Interviewer: The target is a bacterial ABM domain-containing protein: MSQFAIFVTIKLKPGNTDAFRALILENAEAAIRDEEVCQQFQVLNDESDPDTFFFYEVYTDAAGLDKHRETPHYQKYIAASDAMIADRNIQRCTLDAVNLKG

The starting antibody Fv, numbered sequentially along each chain, is: VH: QVQLVQSGAEVKKPGASVKVSCKASGYTFTDALIHWVRQAPGQGLEWMGYILTAVSFTKYHQNFKDRVTMTRDTSISTAYMELSRLRSDDTAVYYCARQDLSEDSNFALDYWGQGTTVTVSS VL: DIVMSQSPSSLSASVGDRVTITCKSSQSLYYSIDKENYLAWYQQKPGKSPKLLIYWASDLESGVPDRFSGSGSGTDFTLTISSLQPEDFATYYCQQVYNNFTFGQGTKLEIK

Here is the predicted structure of the unmutated complex.
Amino acid sequence: MSQFAIFVTIKLKPGNTDAFRALILENAEAAIRDEEVCQQFQVLNDESDPDTFFFYEVYTDAAGLDKHRETPHYQKYIAASDAMIADRNIQRCTLDAVNLKG
Amino acid sequence: QVQLVQSGAEVKKPGASVKVSCKASGYTFTDALIHWVRQAPGQGLEWMGYILTAVSFTKYHQNFKDRVTMTRDTSISTAYMELSRLRSDDTAVYYCARQDLSEDSNFALDYWGQGTTVTVSS
Amino acid sequence: DIVMSQSPSSLSASVGDRVTITCKSSQSLYYSIDKENYLAWYQQKPGKSPKLLIYWASDLESGVPDRFSGSGSGTDFTLTISSLQPEDFATYYCQQVYNNFTFGQGTKLEIK
């Protein structure tokens, strides 16, 4: 069965880039380390706009995302970062293919 | 109720270091920034930096970044500011202050500690 | 750094007066995505910690009397006290909360 993915766009309030990066990198690392259902968590920062981040997250299914959002590391991330975010967009996707080198 | 309680007054000689503590209560310690702001006698407020207590990330004002270290201990809900290589013009009252990051955050410093007087004299 | 300039440096007034204090920033504090101005006002009495009055340039902090108001946008901001009370004699600071959180130099409001 196809895995489930989301593509997240975050636009930050001014002056929060480095603080937000620290929060999301900890959450992403913990998700991969501690959650069987989290298969990928890529964090990207827009080169032309440092206040914009993108996340590409892959889960075994959509219930995996719900489990991610119940974890202590997610709840710590959201509690500290939600006030830093000016705009958030989440696109829910079916993962049709994975193309990795090697 | 939110409270920030700072350690007591310090008298130091030039070249020494001082470490001021700020114990927080009445809120979830990791849901906020702790800022440090100082005020020399008869002078205005000077922002020194903050610590993001959730992950121990720090941001320092350029004037202090070579001499200041901000840390925290989440187990006792306490933030610390250490200023090294003290000079007589570091004589000031040092405040900790909270920037709430929970829902309805206004990014302002809504609660302040009582201040810690640091006197640097030879 | 964003430089914050307050005017006047000191002011003498009587109980019941209307006073205004201005604050100018060296760059805009308006953020178009959330449409907020990233400016705060504080009151400080001698020997006491500062107290938050106004955030987002015009929003009154809980418990602050409604004789205090904030206005302005971009680079020019004003704190107004509509009818001074005896407890309002203090030093007032603006602060930009856009980046690096710098303060204005303060305005001392004294009794005439």

Designer: The structures and binding effects here are all computed, not measured, and may be mistaken.

Interviewer: In which direction does VH F107→M push binding?

Designer: Nowhere much; predicted binding stays put, so the starting design remains the parent. In CDR-H3, the phenylalanine rests against target K13, N16 and A83, whereas methionine only grazes them. Elsewhere, VH S105 picks up target A83 and VH V55 lets go of target A22. The loop may adjust enough to make up for the missing ring.

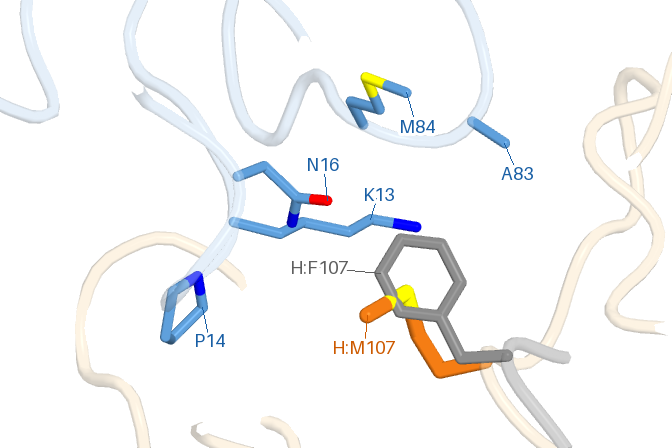
VH F107→M near target K13, N16 and A83, with the old side chain gray, the new one orange and target residues blue. Throughout, dashed lines are the polar contacts of just the one model drawn; a bond that most other predictions lack is treated as absent in the text.

Interviewer: Should I prioritize VH A54→D when choosing which binders to make?

Designer: No, deprioritize it; predicted binding falls sharply. This CDR-H2 alanine lies against target K76 and hydrogen-bonds to it through the backbone. With aspartate, the candidate has no reliable placement on the target. An acid beside a lysine sounds attractive, but the site probably has little room for anything beyond a methyl group.

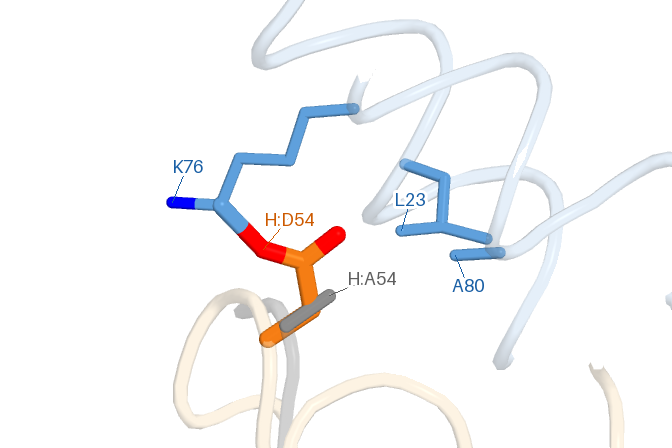
VH A54→D with target L23, K76 and A80.

Interviewer: Does VH F57→L make this binder stickier to the target?

Designer: No, it is predicted to be far less sticky. The parent's CDR-H2 ring covers D18, A19 and A22 on a target helix, and the leucine candidate yields no trustworthy bound structure. Both side chains are hydrophobic, so I infer that the broad, flat shape of phenylalanine matters on this stretch of helix.

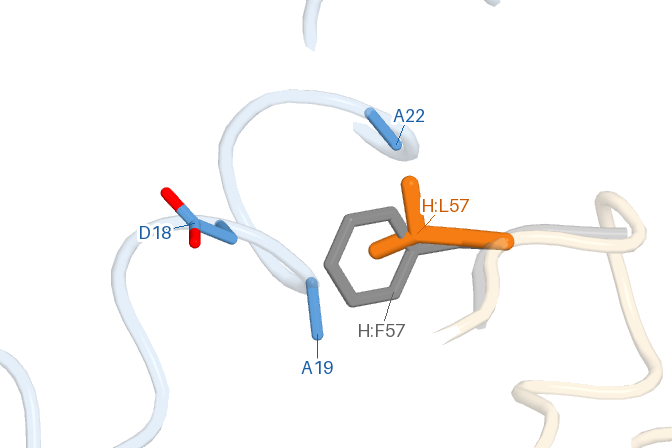
VH F57→L beside target D18, A19 and A22.

Interviewer: Is the VH S102→F candidate worse at binding than the parent?

Designer: Yes, it is computed to be worse. The CDR-H3 serine just brushes target A79 and A83. Those alanines might seem natural partners for a hydrophobic ring, yet phenylalanine makes no consistent contact with the target. This part of the loop seems poorly placed to use extra bulk.

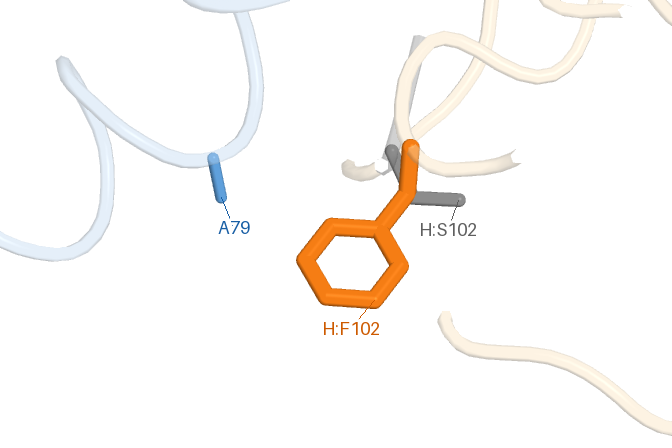
VH S102→F with target A79.

Interviewer: Give me a call on VL D34→L: keep, cut, or indifferent?

Designer: Cut; modelled binding worsens greatly. The CDR-L1 aspartate makes only glancing contact with target K13, but with leucine the complex cannot be placed with confidence. So faint a contact hardly explains the loss. Aspartate may supply a well-positioned charge near the lysine, or help shape its own loop.

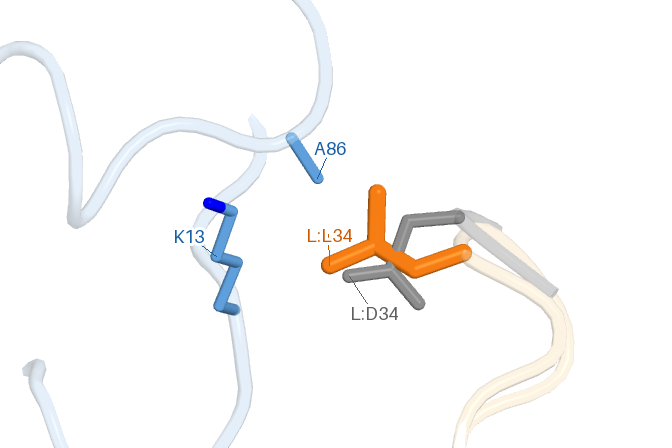
VL D34→L near target K13 and A86.

Interviewer: Which way does VL Y38→V move binding?

Designer: Steeply downward, by prediction. This CDR-L1 tyrosine leans on K13 and P14 in a target loop, while the valine candidate finds no dependable binding position. Aromatic rings pair well with proline and with the hydrocarbon stem of lysine, and a short, branched valine probably cannot offer that surface.

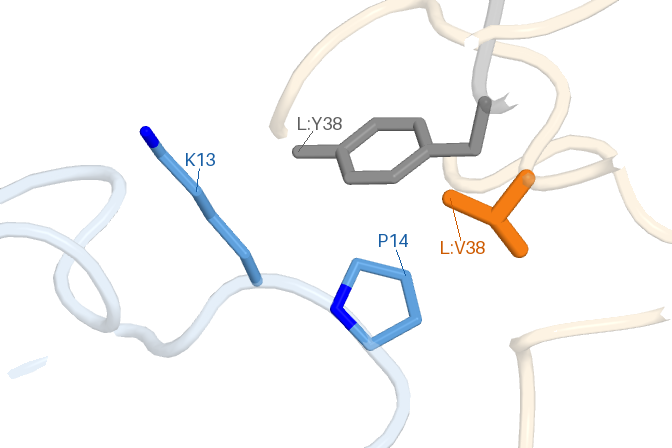
VL Y38→V beside target K13 and P14.

Interviewer: Does VL I33→L deserve priority?

Designer: Yes; predicted binding rises, and this candidate becomes the parent. Isoleucine at this CDR-L1 position contacts target A86. Leucine holds that contact and also reaches target K11, so it spans two strand residues. The side chains are the same size, which suggests that moving the branch outward puts the hydrophobic surface where the target can use it.

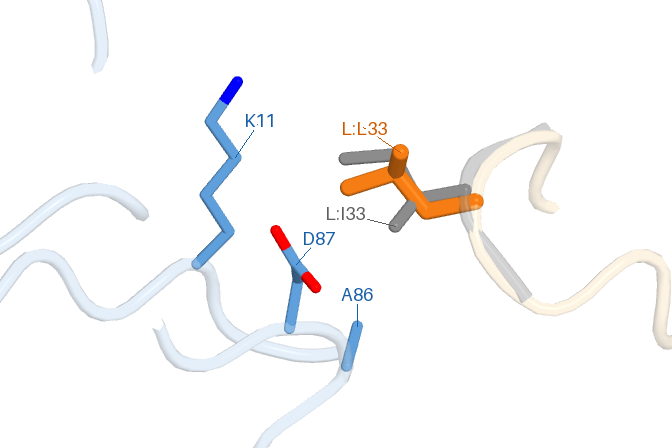
VL I33→L with target K11, A86 and D87.

Interviewer: Is the binder stickier with VL D34→E?

Designer: No, it is expected to be much less sticky than the new parent. Aspartate only skims target K13, whereas glutamate settles against both K13 and target A86, so the contacts don't explain the drop. Since glutamate keeps the charge and leucine roughly keeps the shape, I suspect the position needs aspartate's short reach and acidic group together.

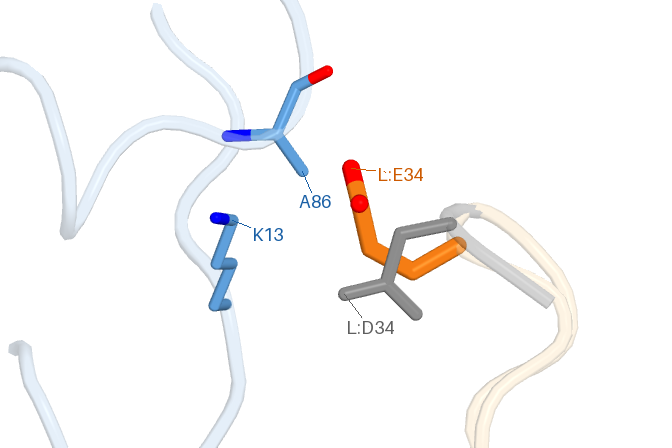
VL D34→E near target K13 and A86.

Interviewer: On the heavy chain, does VH L33→F bind worse than the parent?

Designer: No, it is predicted to bind better, and the swap is carried forward. The CDR-H1 leucine has no lasting contact with the target. Phenylalanine reaches target A19 and M84, and VH F107 also firms up against target N16. The larger ring plausibly fills a gap over a hydrophobic patch that VH L52 already touches.

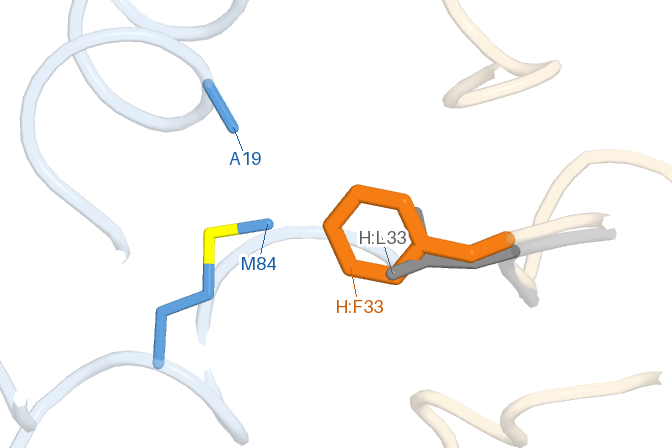
VH L33→F with target A19 and M84.

Interviewer: Back on the light chain, what is your call on VL L33→Y?

Designer: Cut; computed binding worsens, so leucine stays. Tyrosine retains leucine's contacts with target K11 and A86, and adds packing and a hydrogen bond with target D87. However, VH L101 loses target A80. Accommodating the ring may shift the Fv, and a new hydrogen bond can be worth little when both partners must give up water to form it.

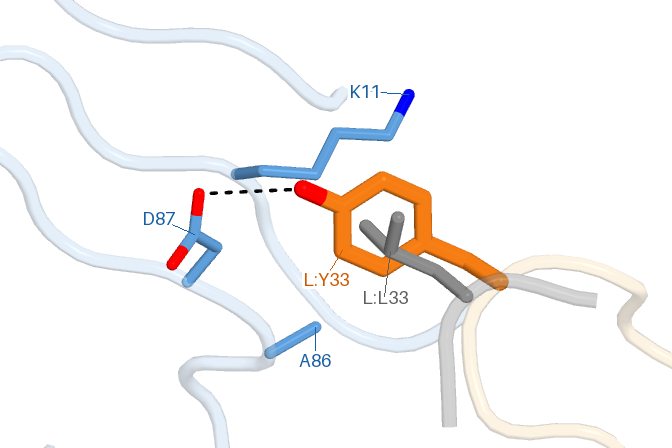
VL L33→Y beside target K11, A86 and D87.

Interviewer: Where does VH L52→I send binding?

Designer: Far downward in the prediction. The CDR-H2 leucine sits against target A19, L23 and M84, and isoleucine keeps only L23. VH F33 also loses target A19, and VH L101 loses target M84. There are gains: VH K59 hydrogen-bonds to the backbone of target G15, while VH S105 meets target A83 and bonds through its own backbone to target K13. These apparently cannot repay the disruption of the hydrophobic center, which may come from branching closer to the backbone.

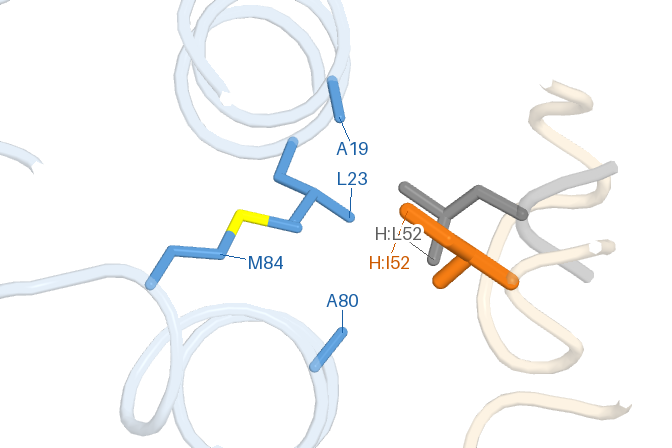
VH L52→I among target A19, L23, A80 and M84.

Interviewer: Should VH A54→R go high on my list to make?

Designer: No, put it low; expected binding falls a long way. Arginine touches target L23 and A80 as well as K76, but alanine's backbone hydrogen bond to K76 disappears. My reading is that the long side chain displaces CDR-H2 from the helix. Bringing a positive charge near the lysine could add to the cost.

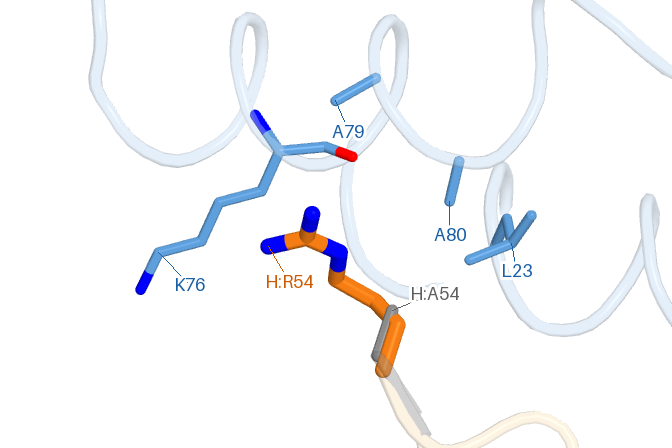
VH A54→R with target L23, K76, A79 and A80.

Interviewer: Does VL Y38→L give a stickier binder?

Designer: No, a far less sticky one, as modelled. In the current parent the tyrosine lies against target P14, and with leucine no convincing complex emerges. Leucine is longer than valine and still does not substitute, which points to a need for tyrosine's ring, its hydroxyl or both.

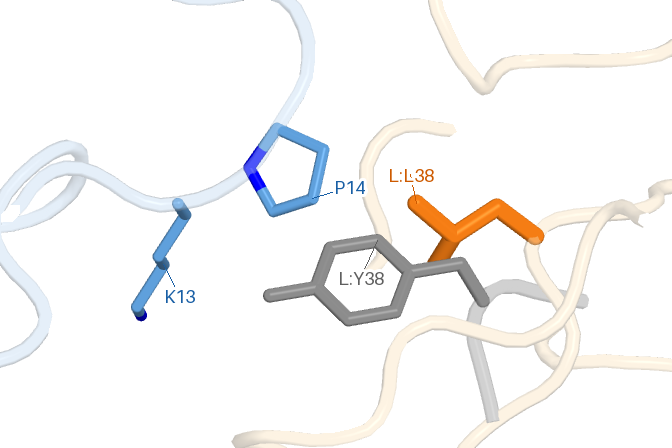
VL Y38→L near target K13 and P14.

Interviewer: Is VH S102→G a worse binder than the parent?

Designer: No, its predicted binding is better, and it becomes the parent. Serine and glycine both make only faint contact with target A83, so the contacts offer no explanation. Glycine allows backbone angles that other residues resist, and may let CDR-H3 sit with less strain. That would also fit the poorer result with phenylalanine here.

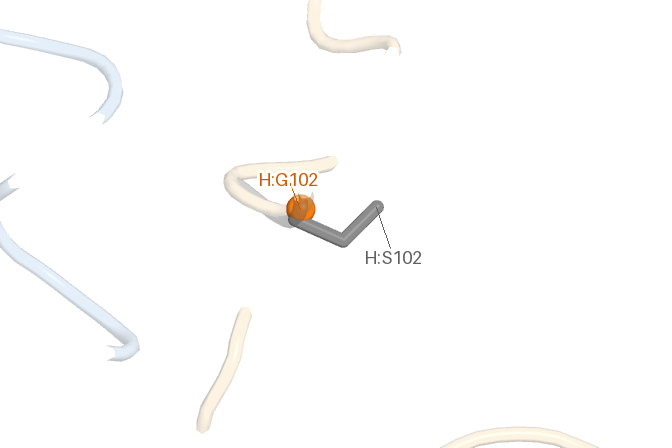
VH S102→G, with no target residue close enough to be drawn.

Interviewer: Keep, cut, or indifferent on VH D31→I?

Designer: Indifferent; computed binding is about flat, and the parent keeps aspartate. That CDR-H1 residue lightly touches target A79 and A80, while isoleucine makes firmer contact with A79. The position is probably peripheral enough that a little hydrophobic packing buys no clear advantage.

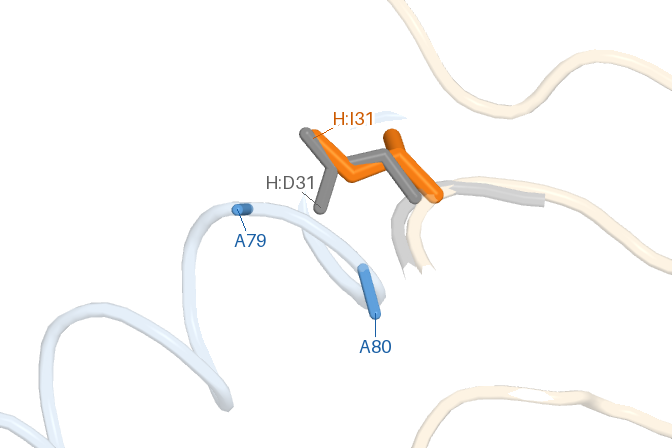
VH D31→I beside target A79 and A80.

Interviewer: In which direction does VH A54→L take binding?

Designer: Downward, according to the prediction. Leucine stays against target K76 and adds target L23, but it forfeits the backbone hydrogen bond to K76, just as arginine does. Acidic, basic and hydrophobic replacements all trail alanine, so size looks like the shared problem, with charge perhaps making it worse.

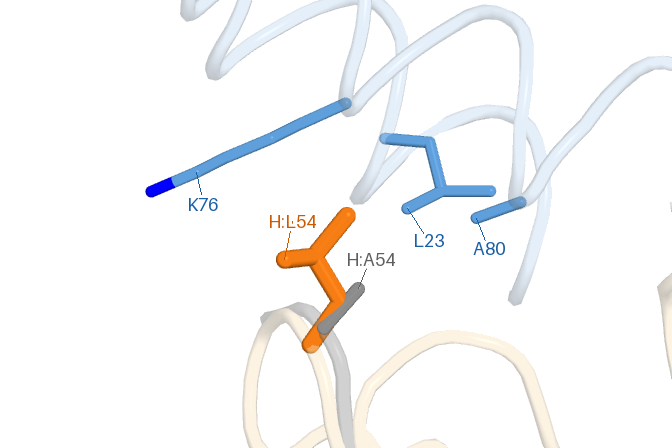
VH A54→L with target L23, K76 and A80.

Interviewer: Is there a case for prioritizing VH T30→S?

Designer: No particular one; predicted binding is essentially unchanged, and threonine stays. Either residue at this CDR-H1 position only grazes target A80. Serine keeps the hydroxyl and drops a methyl group, which seems to contribute little at the edge of the interface.

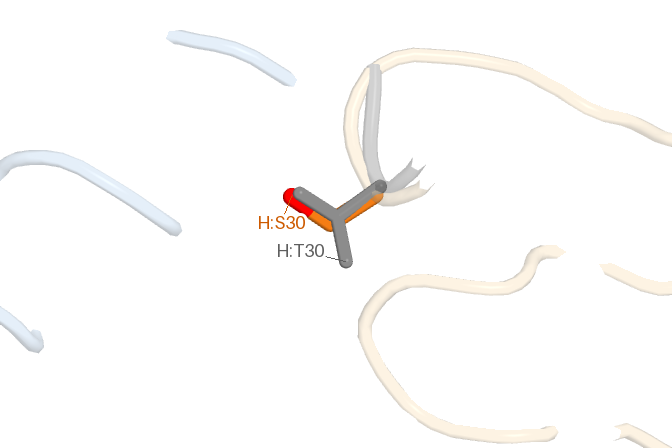
VH T30→S, with no target residue near enough to appear.

Interviewer: Which candidate comes out best overall?

Designer: The one combining VL I33→L, VH L33→F and VH S102→G. It is predicted to bind far better than the starting design, and its interface is modelled with confidence. Its sequence is: VH: QVQLVQSGAEVKKPGASVKVSCKASGYTFTDAFIHWVRQAPGQGLEWMGYILTAVSFTKYHQNFKDRVTMTRDTSISTAYMELSRLRSDDTAVYYCARQDLGEDSNFALDYWGQGTTVTVSS VL: DIVMSQSPSSLSASVGDRVTITCKSSQSLYYSLDKENYLAWYQQKPGKSPKLLIYWASDLESGVPDRFSGSGSGTDFTLTISSLQPEDFATYYCQQVYNNFTFGQGTKLEIK

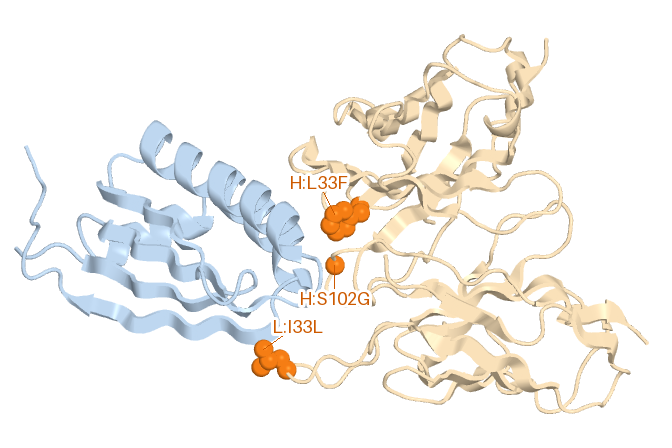
The whole final complex, with the target pale blue, the binder pale orange and the side chains that differ from the start as orange spheres.

Interviewer: So what does this target want from a binder?

Designer: The predictions favor closely fitted hydrophobic side chains over its helices. VH F33 and L52 share target A19 and M84, and VH L101 covers target A80, A83 and M84. Alongside them, VH F57 lies over target D18, A19 and A22, and VH V55 meets target A22, L23 and E26. Rings are preferred to leucine at VH 33 and 57, and leucine to isoleucine at VH 52. Small residues do best at VH 54, where alanine preserves the backbone bond to target K76, and at VH 102, where glycine leads.

On the target's loop and strands, they favor VL Y38 against target P14, VL L33 across target K11 and A86, and the short, acidic VL D34. VL Y31 and Y98 also contact target P14, with Y31 bonding to the backbone of target L12, though no swap tests either. VH F107 meets target K13 and N16, but methionine does about as well there.

Interviewer: And what should I avoid?

Designer: The predictions argue against adding bulk at VH 54, VH 102 or VL 33, trading the rings at VH 57 or VL 38 for aliphatic side chains, and assuming that a conservative swap is safe at VH 52 or VL 34. They show little to gain from the swaps at VH 30 and 31. Extra contacts alone are a poor guide, especially when they come at the cost of the hydrophobic center or the backbone bond to target K76.